Biochemist: The target is a late embryogenesis abundant protein, LEA-2 subgroup domain-containing, from Poaceae.

Target sequence: MAIQHLLLVVFMASILHATSSATTNSTLAVATAYDALVQNNLPRGLLPQGVLSYSLIEGALDVALPYVCDVSISVAGTEYKFRYSRSVGGAIQSESITQVYGVRVQVDQAWVGLSQVQRAGKHVDLQLETARVSLPVRSLARSPECTQI

Starting binder: QQQQQNLTMEELLALRERQQERFEDFFEDEARLAARDGGGGLDLNDEDVRNYRPFYLNMMRRLERRMRRLQQQQQ

Folding the sequences together gives this model.
Amino acid sequence: MAIQHLLLVVFMASILHATSSATTNSTLAVATAYDALVQNNLPRGLLPQGVLSYSLIEGALDVALPYVCDVSISVAGTEYKFRYSRSVGGAIQSESITQVYGVRVQVDQAWVGLSQVQRAGKHVDLQLETARVSLPVRSLARSPECTQI
Amino acid sequence: QQQQQNLTMEELLALRERQQERFEDFFEDEARLAARDGGGGLDLNDEDVRNYRPFYLNMMRRLERRMRRLQQQQQ
Repeated sequence: MAIQHLLLVVFMASILHATSSATTNSTLAVATAYDALVQNNLPRGLLPQGVLSYSLIEGALDVALPYVCDVSISVAGTEYKFRYSRSVGGAIQSESITQVYGVRVQVDQAWVGLSQVQRAGKHVDLQLETARVSLPVRSLARSPECTQI
Repeated sequence: QQQQQNLTMEELLALRERQQERFEDFFEDEARLAARDGGGGLDLNDEDVRNYRPFYLNMMRRLERRMRRLQQQQQ
């Protein structure tokens, strides 16, 4: 039994570990933070590329990124800007994430916190502090590059 | 649904330390961005702060419980 006591951290830690210590925990089929999204029927584009590690404990998703960074996506001629902290997460369950932290959306030149994500069919509804934004799931099909700031 | 998870005491201590560091980094980043952007700033009532703090505290409590259980097994 390989115990290395699992220097990898955190249950279901992302795939930092190779065979040298702990193999990927394939038993749960949650190999990356992106897989955690997909298994809950959420698009992987909710997270940018470059995730360093993650934890998922009793639905509490916590994701580590290498730097604070911005993403821009264009949907039907409208540009949406997202800002990710080095720690992002929330309470993930089927088709939703509540109590989101670490993600802000630019609205009227102000950065407003994202508190909830809810999938409703082919759209994802983003609940911001004072607004709601609905984006097609297709616009979030791929994880975008995130520009360090 | 936890598969994990026979982490050793050393691994749990390292995880706790890493989580503490990330918690501090989060607020350092928020303060830096507040000083730069001028809008919203470091507001302790901000939704990000309100949402992150309980997740962090919960995670730390779970880690401490795991460490306590390991201690008891080894006693």

Structural biologist: Every structure and every verdict on binding here comes from computation, not from measurement.

Biochemist: What does Leu70→Ala do to the binder?

Structural biologist: Leu70, in the second helix, has no stable contact with the target. The substitution is predicted to stabilize the complex, so this mutant becomes the parent sequence. Ala70 makes no contact either, but the binder shifts, and its Arg18 now reaches target Ser53, Tyr54 and Ser55 while some contacts elsewhere lapse. Any benefit seems indirect.

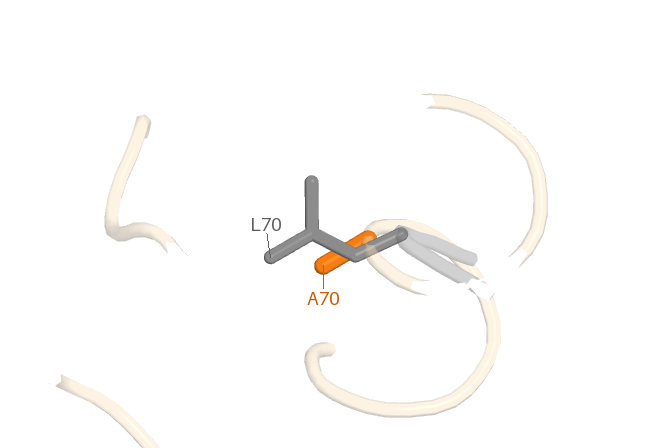
Leu70→Ala, with the old side chain gray and the new one orange; target residues, blue in these close-ups, are too distant to appear. In every panel, a dashed line is a polar contact in that particular model; the text follows the consensus of the predictions, so the two can differ.

Biochemist: How about Glu17→Asp/Arg32→Ile/Glu47→Tyr?

Structural biologist: In the first helix, Glu17 has no lasting contact and Arg32 hydrogen-bonds to the backbone of target Ile149. Glu47, in the second, bonds to target Ser115 and lies against Glu129. This mutant is much less likely to bind, by the model. Tyr47 packs along target Gly113 to Ser115, but both hydrogen bonds go, and binder Arg18 loses part of its hold. The added packing may be poor compensation.

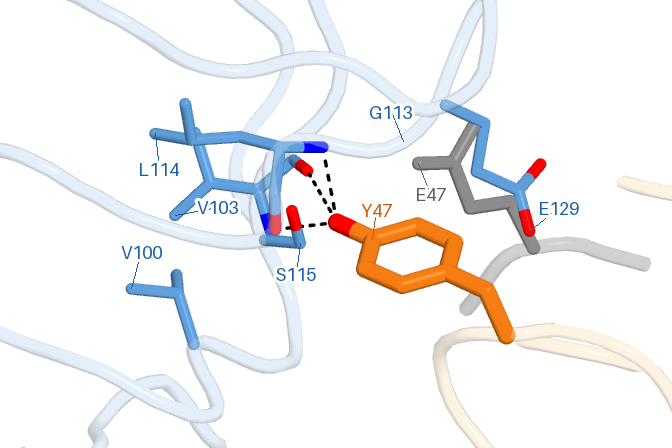
Glu47→Tyr beside target Gly113, Leu114, Ser115 and Glu129.

Biochemist: And Asn51→Gln?

Structural biologist: Asn51, in the second helix, rests on target Gln99 and Val100 and hydrogen-bonds to the Val100 backbone. The substitution is expected to reduce affinity. Gln51 keeps only the Gln99 contact. The amide is the same, so the extra methylene probably carries it past its backbone partner.

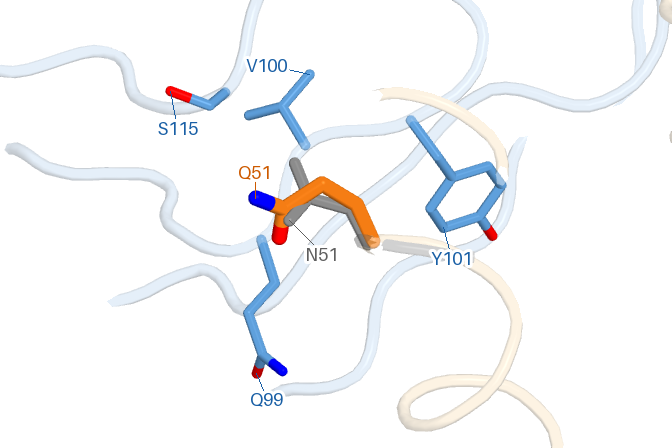
Asn51→Gln with target Gln99, Val100 and Tyr101.

Biochemist: What happens with Arg22→Tyr?

Structural biologist: Arg22, in the first helix, lies against target Asp62 and Ala64 and hydrogen-bonds to Ser87 and the Arg86 backbone. Tyrosine is predicted to destabilize the complex severely, leaving no reliable binding arrangement. A rigid, neutral ring presumably cannot replace a flexible, positive side chain that donates several hydrogen bonds beside an aspartate.

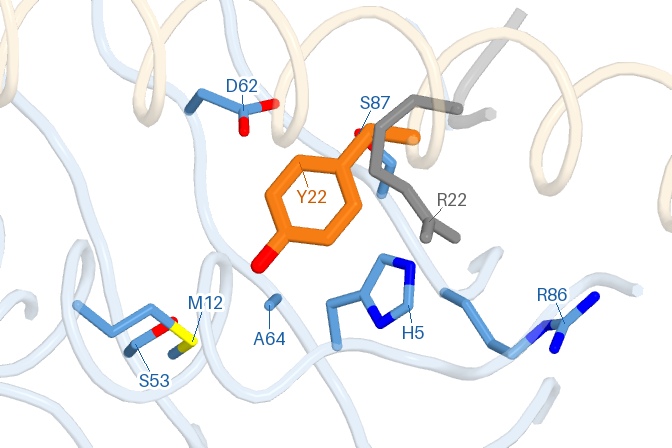
Arg22→Tyr among target Asp62, Ala64, Arg86 and Ser87.

Biochemist: What about Glu17→Pro/Glu30→Arg/Leu33→Pro?

Structural biologist: Glu17 has no partner, Glu30 forms a salt bridge with target Arg104, and Leu33 sits on target Val68 and Arg83. By the model, binding becomes far less likely, and the binder cannot be placed with confidence. Prolines could break the first helix, and Arg30 would face a like charge; either might suffice.

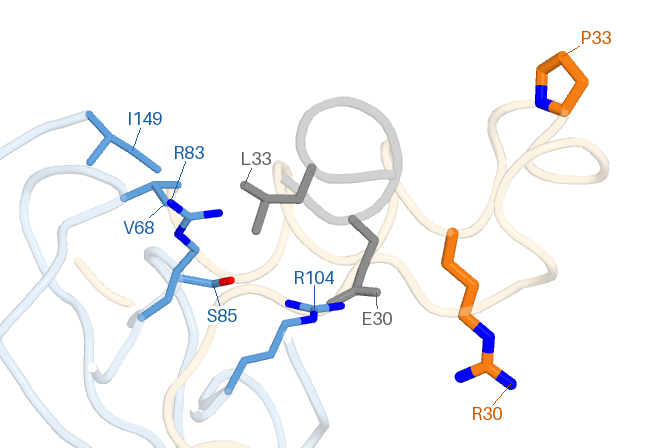
Leu33→Pro and Glu30→Arg, overlaid on the parent's pose near target Val68, Arg83 and Arg104.

Biochemist: What does Arg66→Gln do?

Structural biologist: Arg66, in the second helix, pairs with target Glu58. Affinity is expected to fall. Gln66 has no persistent contact, which suggests that the long, positive side chain helps tether this end of the helix to the acidic target loop.

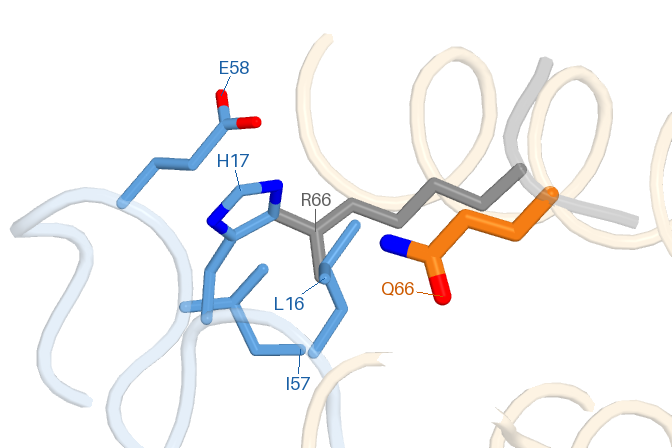
Arg66→Gln near target Ile57 and Glu58.

Biochemist: Consider Glu21→His/Phe26→Leu/Arg50→Glu.

Structural biologist: Glu21 has no stable contact, Phe26 packs against target Ser87 and Tyr101, and Arg50 grazes target Glu129. Together the substitutions are predicted to destabilize the complex greatly, and no trustworthy pose emerges. Leucine may fill the ring's space poorly, and Glu50 could repel target Glu129, but their effects cannot be separated.

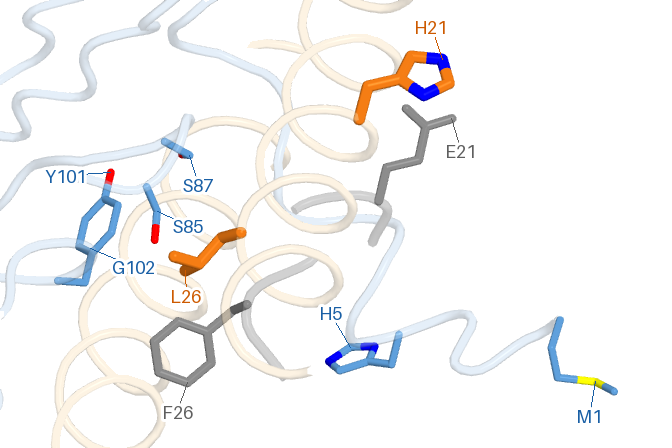
Phe26→Leu and Glu21→His, with target residues including Ser85, Ser87 and Tyr101.

Biochemist: And Asp48→Trp/Asn51→Tyr?

Structural biologist: Asp48, early in the second helix, touches target Tyr101, bonds to the Gly102 backbone and pairs with Arg104. Asn51 bonds to the backbone of target Val100. The pair is expected to reduce affinity sharply, with no dependable pose. Large rings probably cannot fit where short polar groups meet the target's main chain.

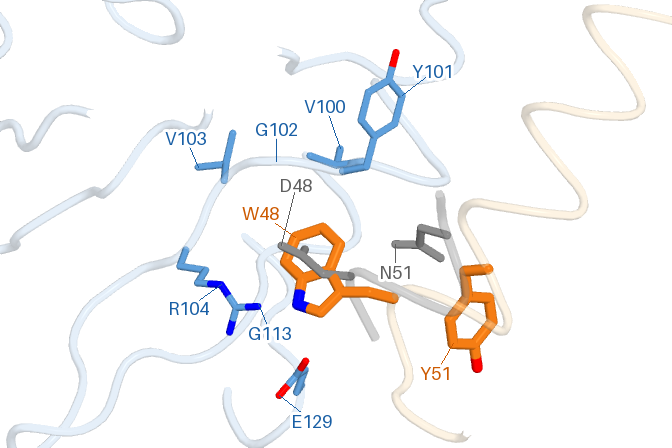
Asp48→Trp and Asn51→Tyr beside target Val100, Tyr101, Gly102 and Arg104.

Biochemist: How does Arg22→Glu/Leu33→Asn fare?

Structural biologist: Arg22 lies between target Asp62 and Ser87, and Leu33 covers target Val68 and Arg83. The model makes this mutant far less likely to bind and finds no convincing placement. Glu22 would put negative charge beside target Asp62, while Asn33 would give up hydrophobic packing. Both could contribute.

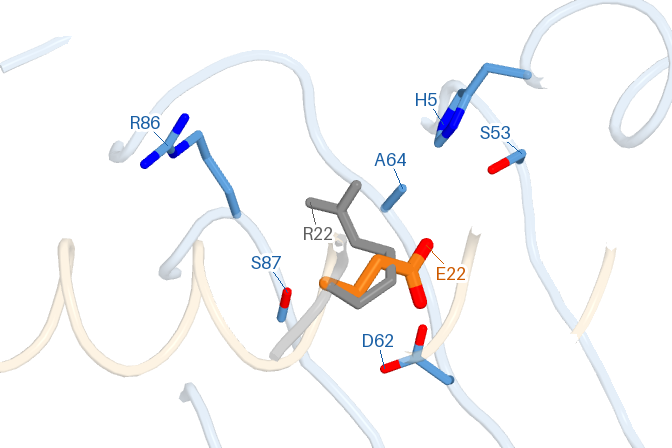
Arg22→Glu, overlaid on the parent's pose near target Asp62, Ala64, Arg86 and Ser87.

Biochemist: What about Arg36→Ile/Asp37→Glu/Arg62→Ile?

Structural biologist: Arg36 sits near the like charge of target Arg83, which Asp37 only brushes. Binder Arg62 pairs with target Glu58. This combination is expected to enhance affinity and becomes the parent sequence. Glu37 forms salt bridges with target Arg83 and Arg104 and packs against Trp111. Ile62 rests on target Ile57 and Glu58, while binder Arg65 picks up a salt bridge to Glu58. Less repulsion from position 36, a longer acid and new packing may all help.

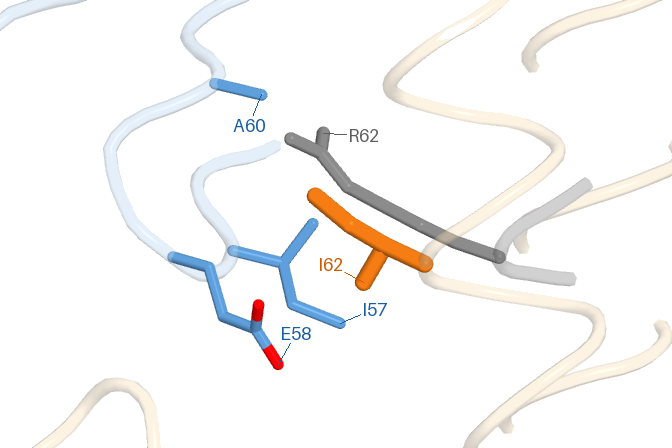
Arg62→Ile with target Ile57, Glu58 and Ala60.

Biochemist: On that parent, what does Glu10→Met/Ala14→Pro/Arg18→Tyr do?

Structural biologist: Glu10 and Ala14 just skim target Phe11, and Glu10 also Leu7. Arg18 bonds to target Ser53 and Ser55, lies on Tyr54 and pairs with Asp62. The predicted result is a much less stable complex. Tyr18 touches target Ser55 and hydrogen-bonds to Asp62, but the salt bridge and serine bonds vanish. That loss, or a proline kink in the helix, may be responsible.

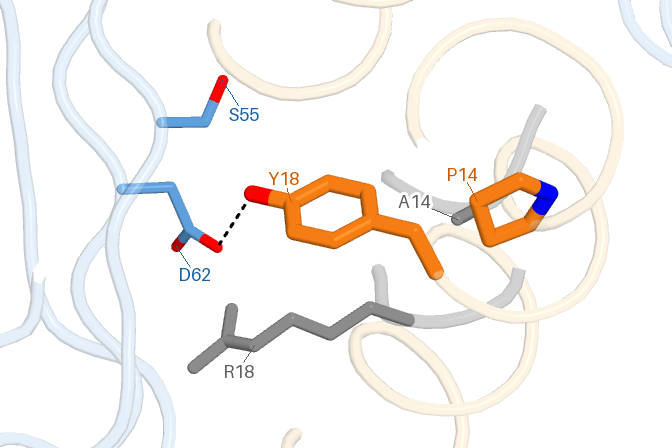
Arg18→Tyr and Ala14→Pro, with target Ser55 and Asp62.

Biochemist: And Glu10→Gln/Asp25→Ser/Glu30→Asp?

Structural biologist: Glu10 is marginal to the interface, while Asp25 pairs with target Arg86 and Glu30 with target Arg104. A large drop in affinity is expected. Asp30 keeps its salt bridge, but Ser25 scarcely reaches target Arg86, and binder Arg18, Arg22 and Phe26 lose contacts. The missing charge at 25 is a plausible cause, though it is not isolated.

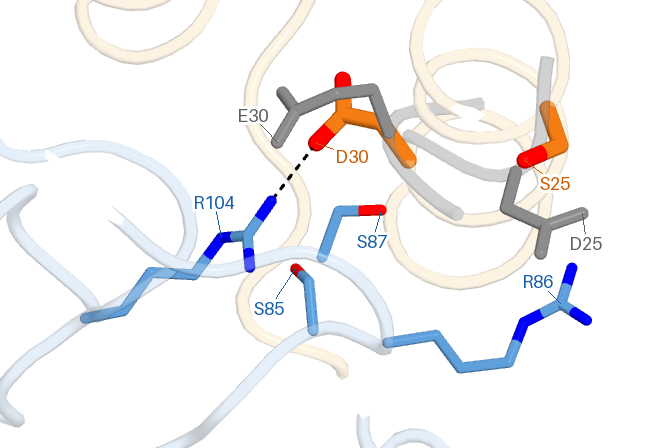
Asp25→Ser and Glu30→Asp with target Ser85, Arg86, Ser87 and Arg104.

Biochemist: How about Gln3→Asp/Glu17→Tyr/Asp29→Glu?

Structural biologist: Gln3, in the binder's tail, touches target Glu58, and Glu17 grazes target Leu8. Asp29 packs against target Val68 and holds Arg86 by both side chain and backbone. Binding is less likely, by the model. Asp3 and Tyr17 have no stable contacts, and Glu29 keeps the salt bridge but loses the backbone bond. Length may matter at 29 as well as charge.

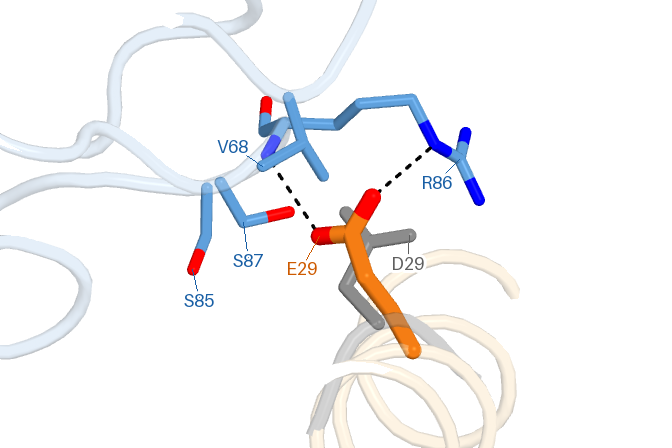
Asp29→Glu beside target Val68, Ser85, Arg86 and Ser87.

Biochemist: What happens with Glu11→Leu/Phe55→Leu?

Structural biologist: Glu11 touches target Phe11. Binder Phe55, in the second helix, nestles among target Ala60, Leu61, Asp62, Gly90 and Tyr101. These substitutions are predicted to destabilize the complex substantially. Leu11 loses contact, Leu55 reaches only target Tyr101, and binder Arg66 comes away from the target. The patch probably needs a broad ring to cover it.

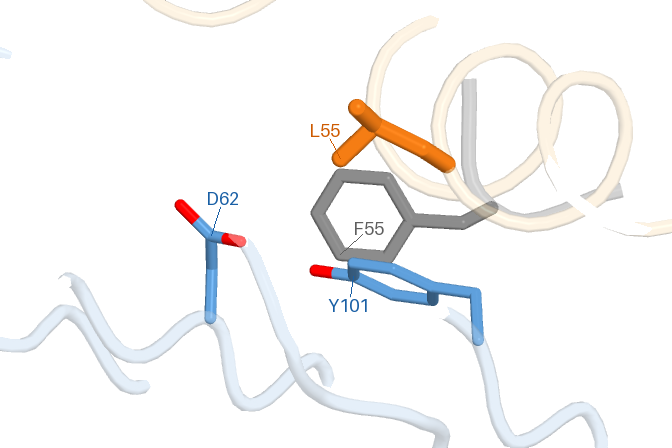
Phe55→Leu near target Asp62 and Tyr101.

Biochemist: Take Gln3→Asn/Leu33→Ile/Asn51→Glu.

Structural biologist: Gln3 touches target Glu58, Leu33 contacts target Val68, Arg83 and Arg104, and Asn51 bonds to the target's Val100 backbone. The mutant is expected to have lower affinity. Asn3 disengages, Ile33 misses target Arg83, and Glu51 keeps only target Gln99. That echoes Gln51, again suggesting that a longer side chain fits poorly there.

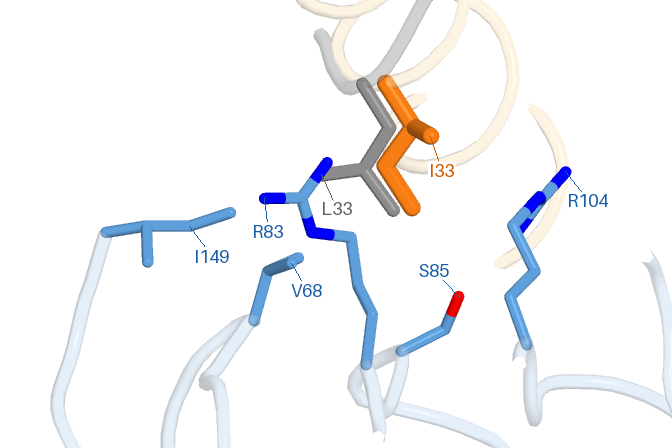
Leu33→Ile with target Val68, Arg83 and Arg104.

Biochemist: And Leu15→Thr/Asp29→Leu/Asp46→Glu?

Structural biologist: Leu15 brushes target Ser55, Asp29 grips target Arg86, and Asp46, in the loop between the helices, pairs with target Arg104. The model rates binding as much less likely. Thr15 grazes target Ile57, Leu29 and Glu46 hold nothing, and binder Arg18 loses its serine bonds. Leucine offers neither charge nor hydrogen bonding, so position 29 is a reasonable suspect.

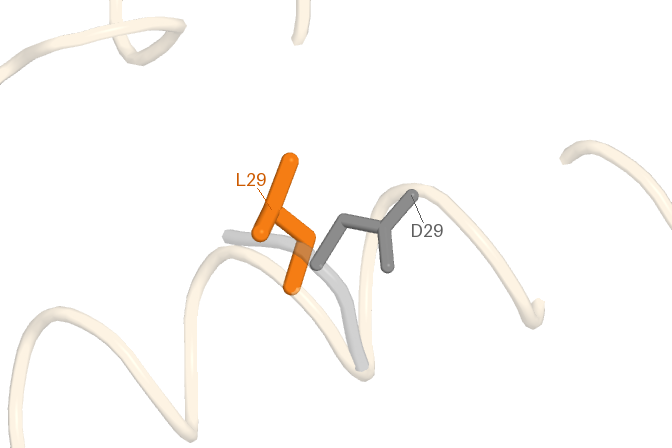
Asp29→Leu, with no target residue near enough to draw.

Biochemist: What does Ala14→Arg/Glu47→Lys/Tyr52→Phe do?

Structural biologist: Ala14 skims target Phe11, and Tyr52 packs against target Tyr101. Glu47 bonds to target Ser115 and the Glu129 backbone, despite the neighboring negative charge. The set is predicted to destabilize the complex. Arg14 finds no partner and Phe52 keeps its packing. Lys47 stays close but makes neither hydrogen bond nor any salt bridge, so the charge reversal may cost more than it gains.

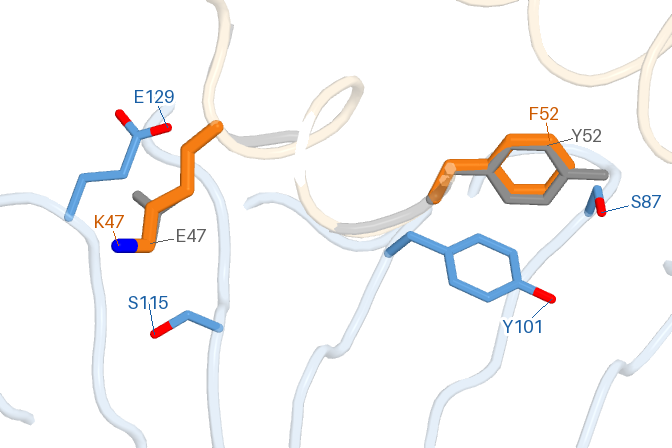
Glu47→Lys and Tyr52→Phe with target Tyr101, Ser115 and Glu129.

Biochemist: How about Gln19→Leu/Glu37→Ile?

Structural biologist: Gln19 hydrogen-bonds to target Asp62, and Glu37 bridges target Arg83 and Arg104. Expected affinity falls steeply. Leu19 still touches target Asp62 but cannot bond to it, Ile37 hardly meets target Arg83 or Trp111, and binder Arg18 loses its salt bridge. Hydrophobic groups seem ill suited to these charged surroundings, though either substitution could dominate.

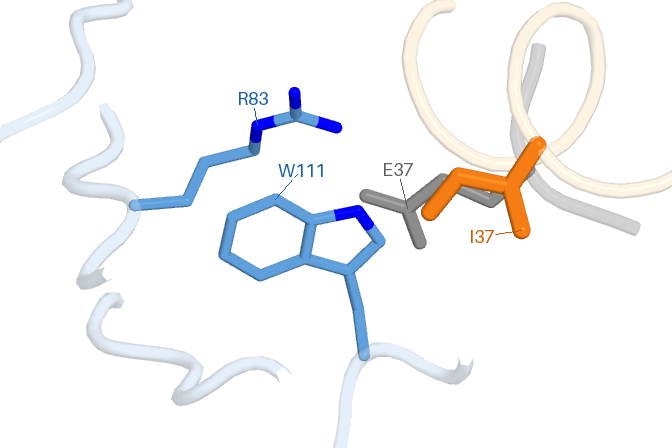
Glu37→Ile near target Arg83 and Trp111.

Biochemist: And Asp46→Ser/Asp48→Asn?

Structural biologist: Both aspartates pair with target Arg104, and Asp48 also touches Tyr101 and bonds to the Gly102 backbone. This mutant is more likely to bind, by the model, and becomes the parent sequence. Ser46 has no stable contact, Asn48 keeps only the backbone bond, and binder Gln19 gains a bond to target Ser55. The contacts do not really explain the gain. Binder Glu30 and Glu37 still engage target Arg104, so perhaps the extra acids are redundant.

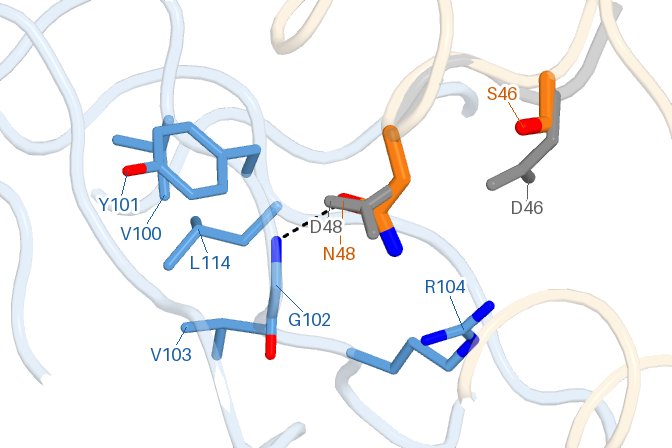
Asp48→Asn and Asp46→Ser beside target Tyr101, Gly102 and Arg104.

Biochemist: Which design comes out best overall?

Structural biologist: That one, which carries Arg36→Ile/Asp37→Glu/Asp46→Ser/Asp48→Asn/Arg62→Ile/Leu70→Ala. Its interface is modelled with confidence, and it is predicted to bind far better than the starting design.

Final binder: QQQQQNLTMEELLALRERQQERFEDFFEDEARLAAIEGGGGLDLNSENVRNYRPFYLNMMRILERRMRRAQQQQQ

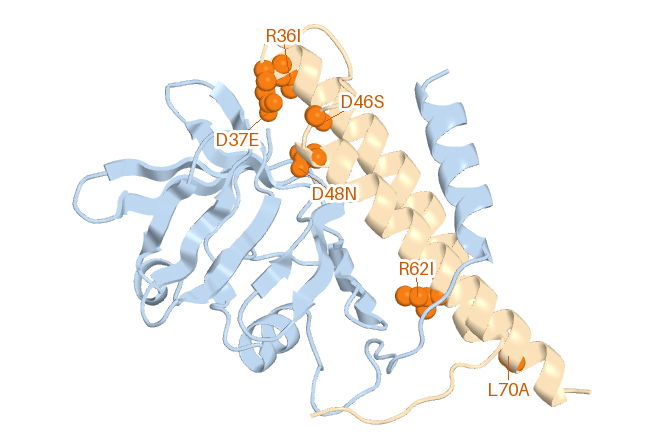
The final complex, with the target pale blue, the binder pale orange and side chains that differ from the start as orange spheres.

Biochemist: So what does this target want from a binder?

Structural biologist: On the first helix, the predictions favor arginines at 18 and 22, facing target Asp62 and the nearby serines. They favor acids toward the target's arginines: aspartates at 25 and 29 for Arg86, an acid at 30 for Arg104, and glutamate at 37 to span Arg83 and Arg104. Phe26 and Leu33 supply packing in between.

On the second helix, they favor short polar residues at 48 and 51 to bond with the backbone of target Gly102 and Val100, and phenylalanine at 55 for the patch between target Ala60 and Tyr101. Binder Ile62 with Arg65 and Arg66 suits target Ile57 and Glu58.

They disfavor prolines in the first helix, bulky rings at the hydrogen-bonding positions, longer side chains at 29 and 51, and hydrophobic replacements for Asp29 or Glu37. The salt bridges from 46 and 48 appear dispensable. Among the interface positions, only Arg22, Asn51 and Arg66 are tested alone, so the other preferences are inferred from combined substitutions.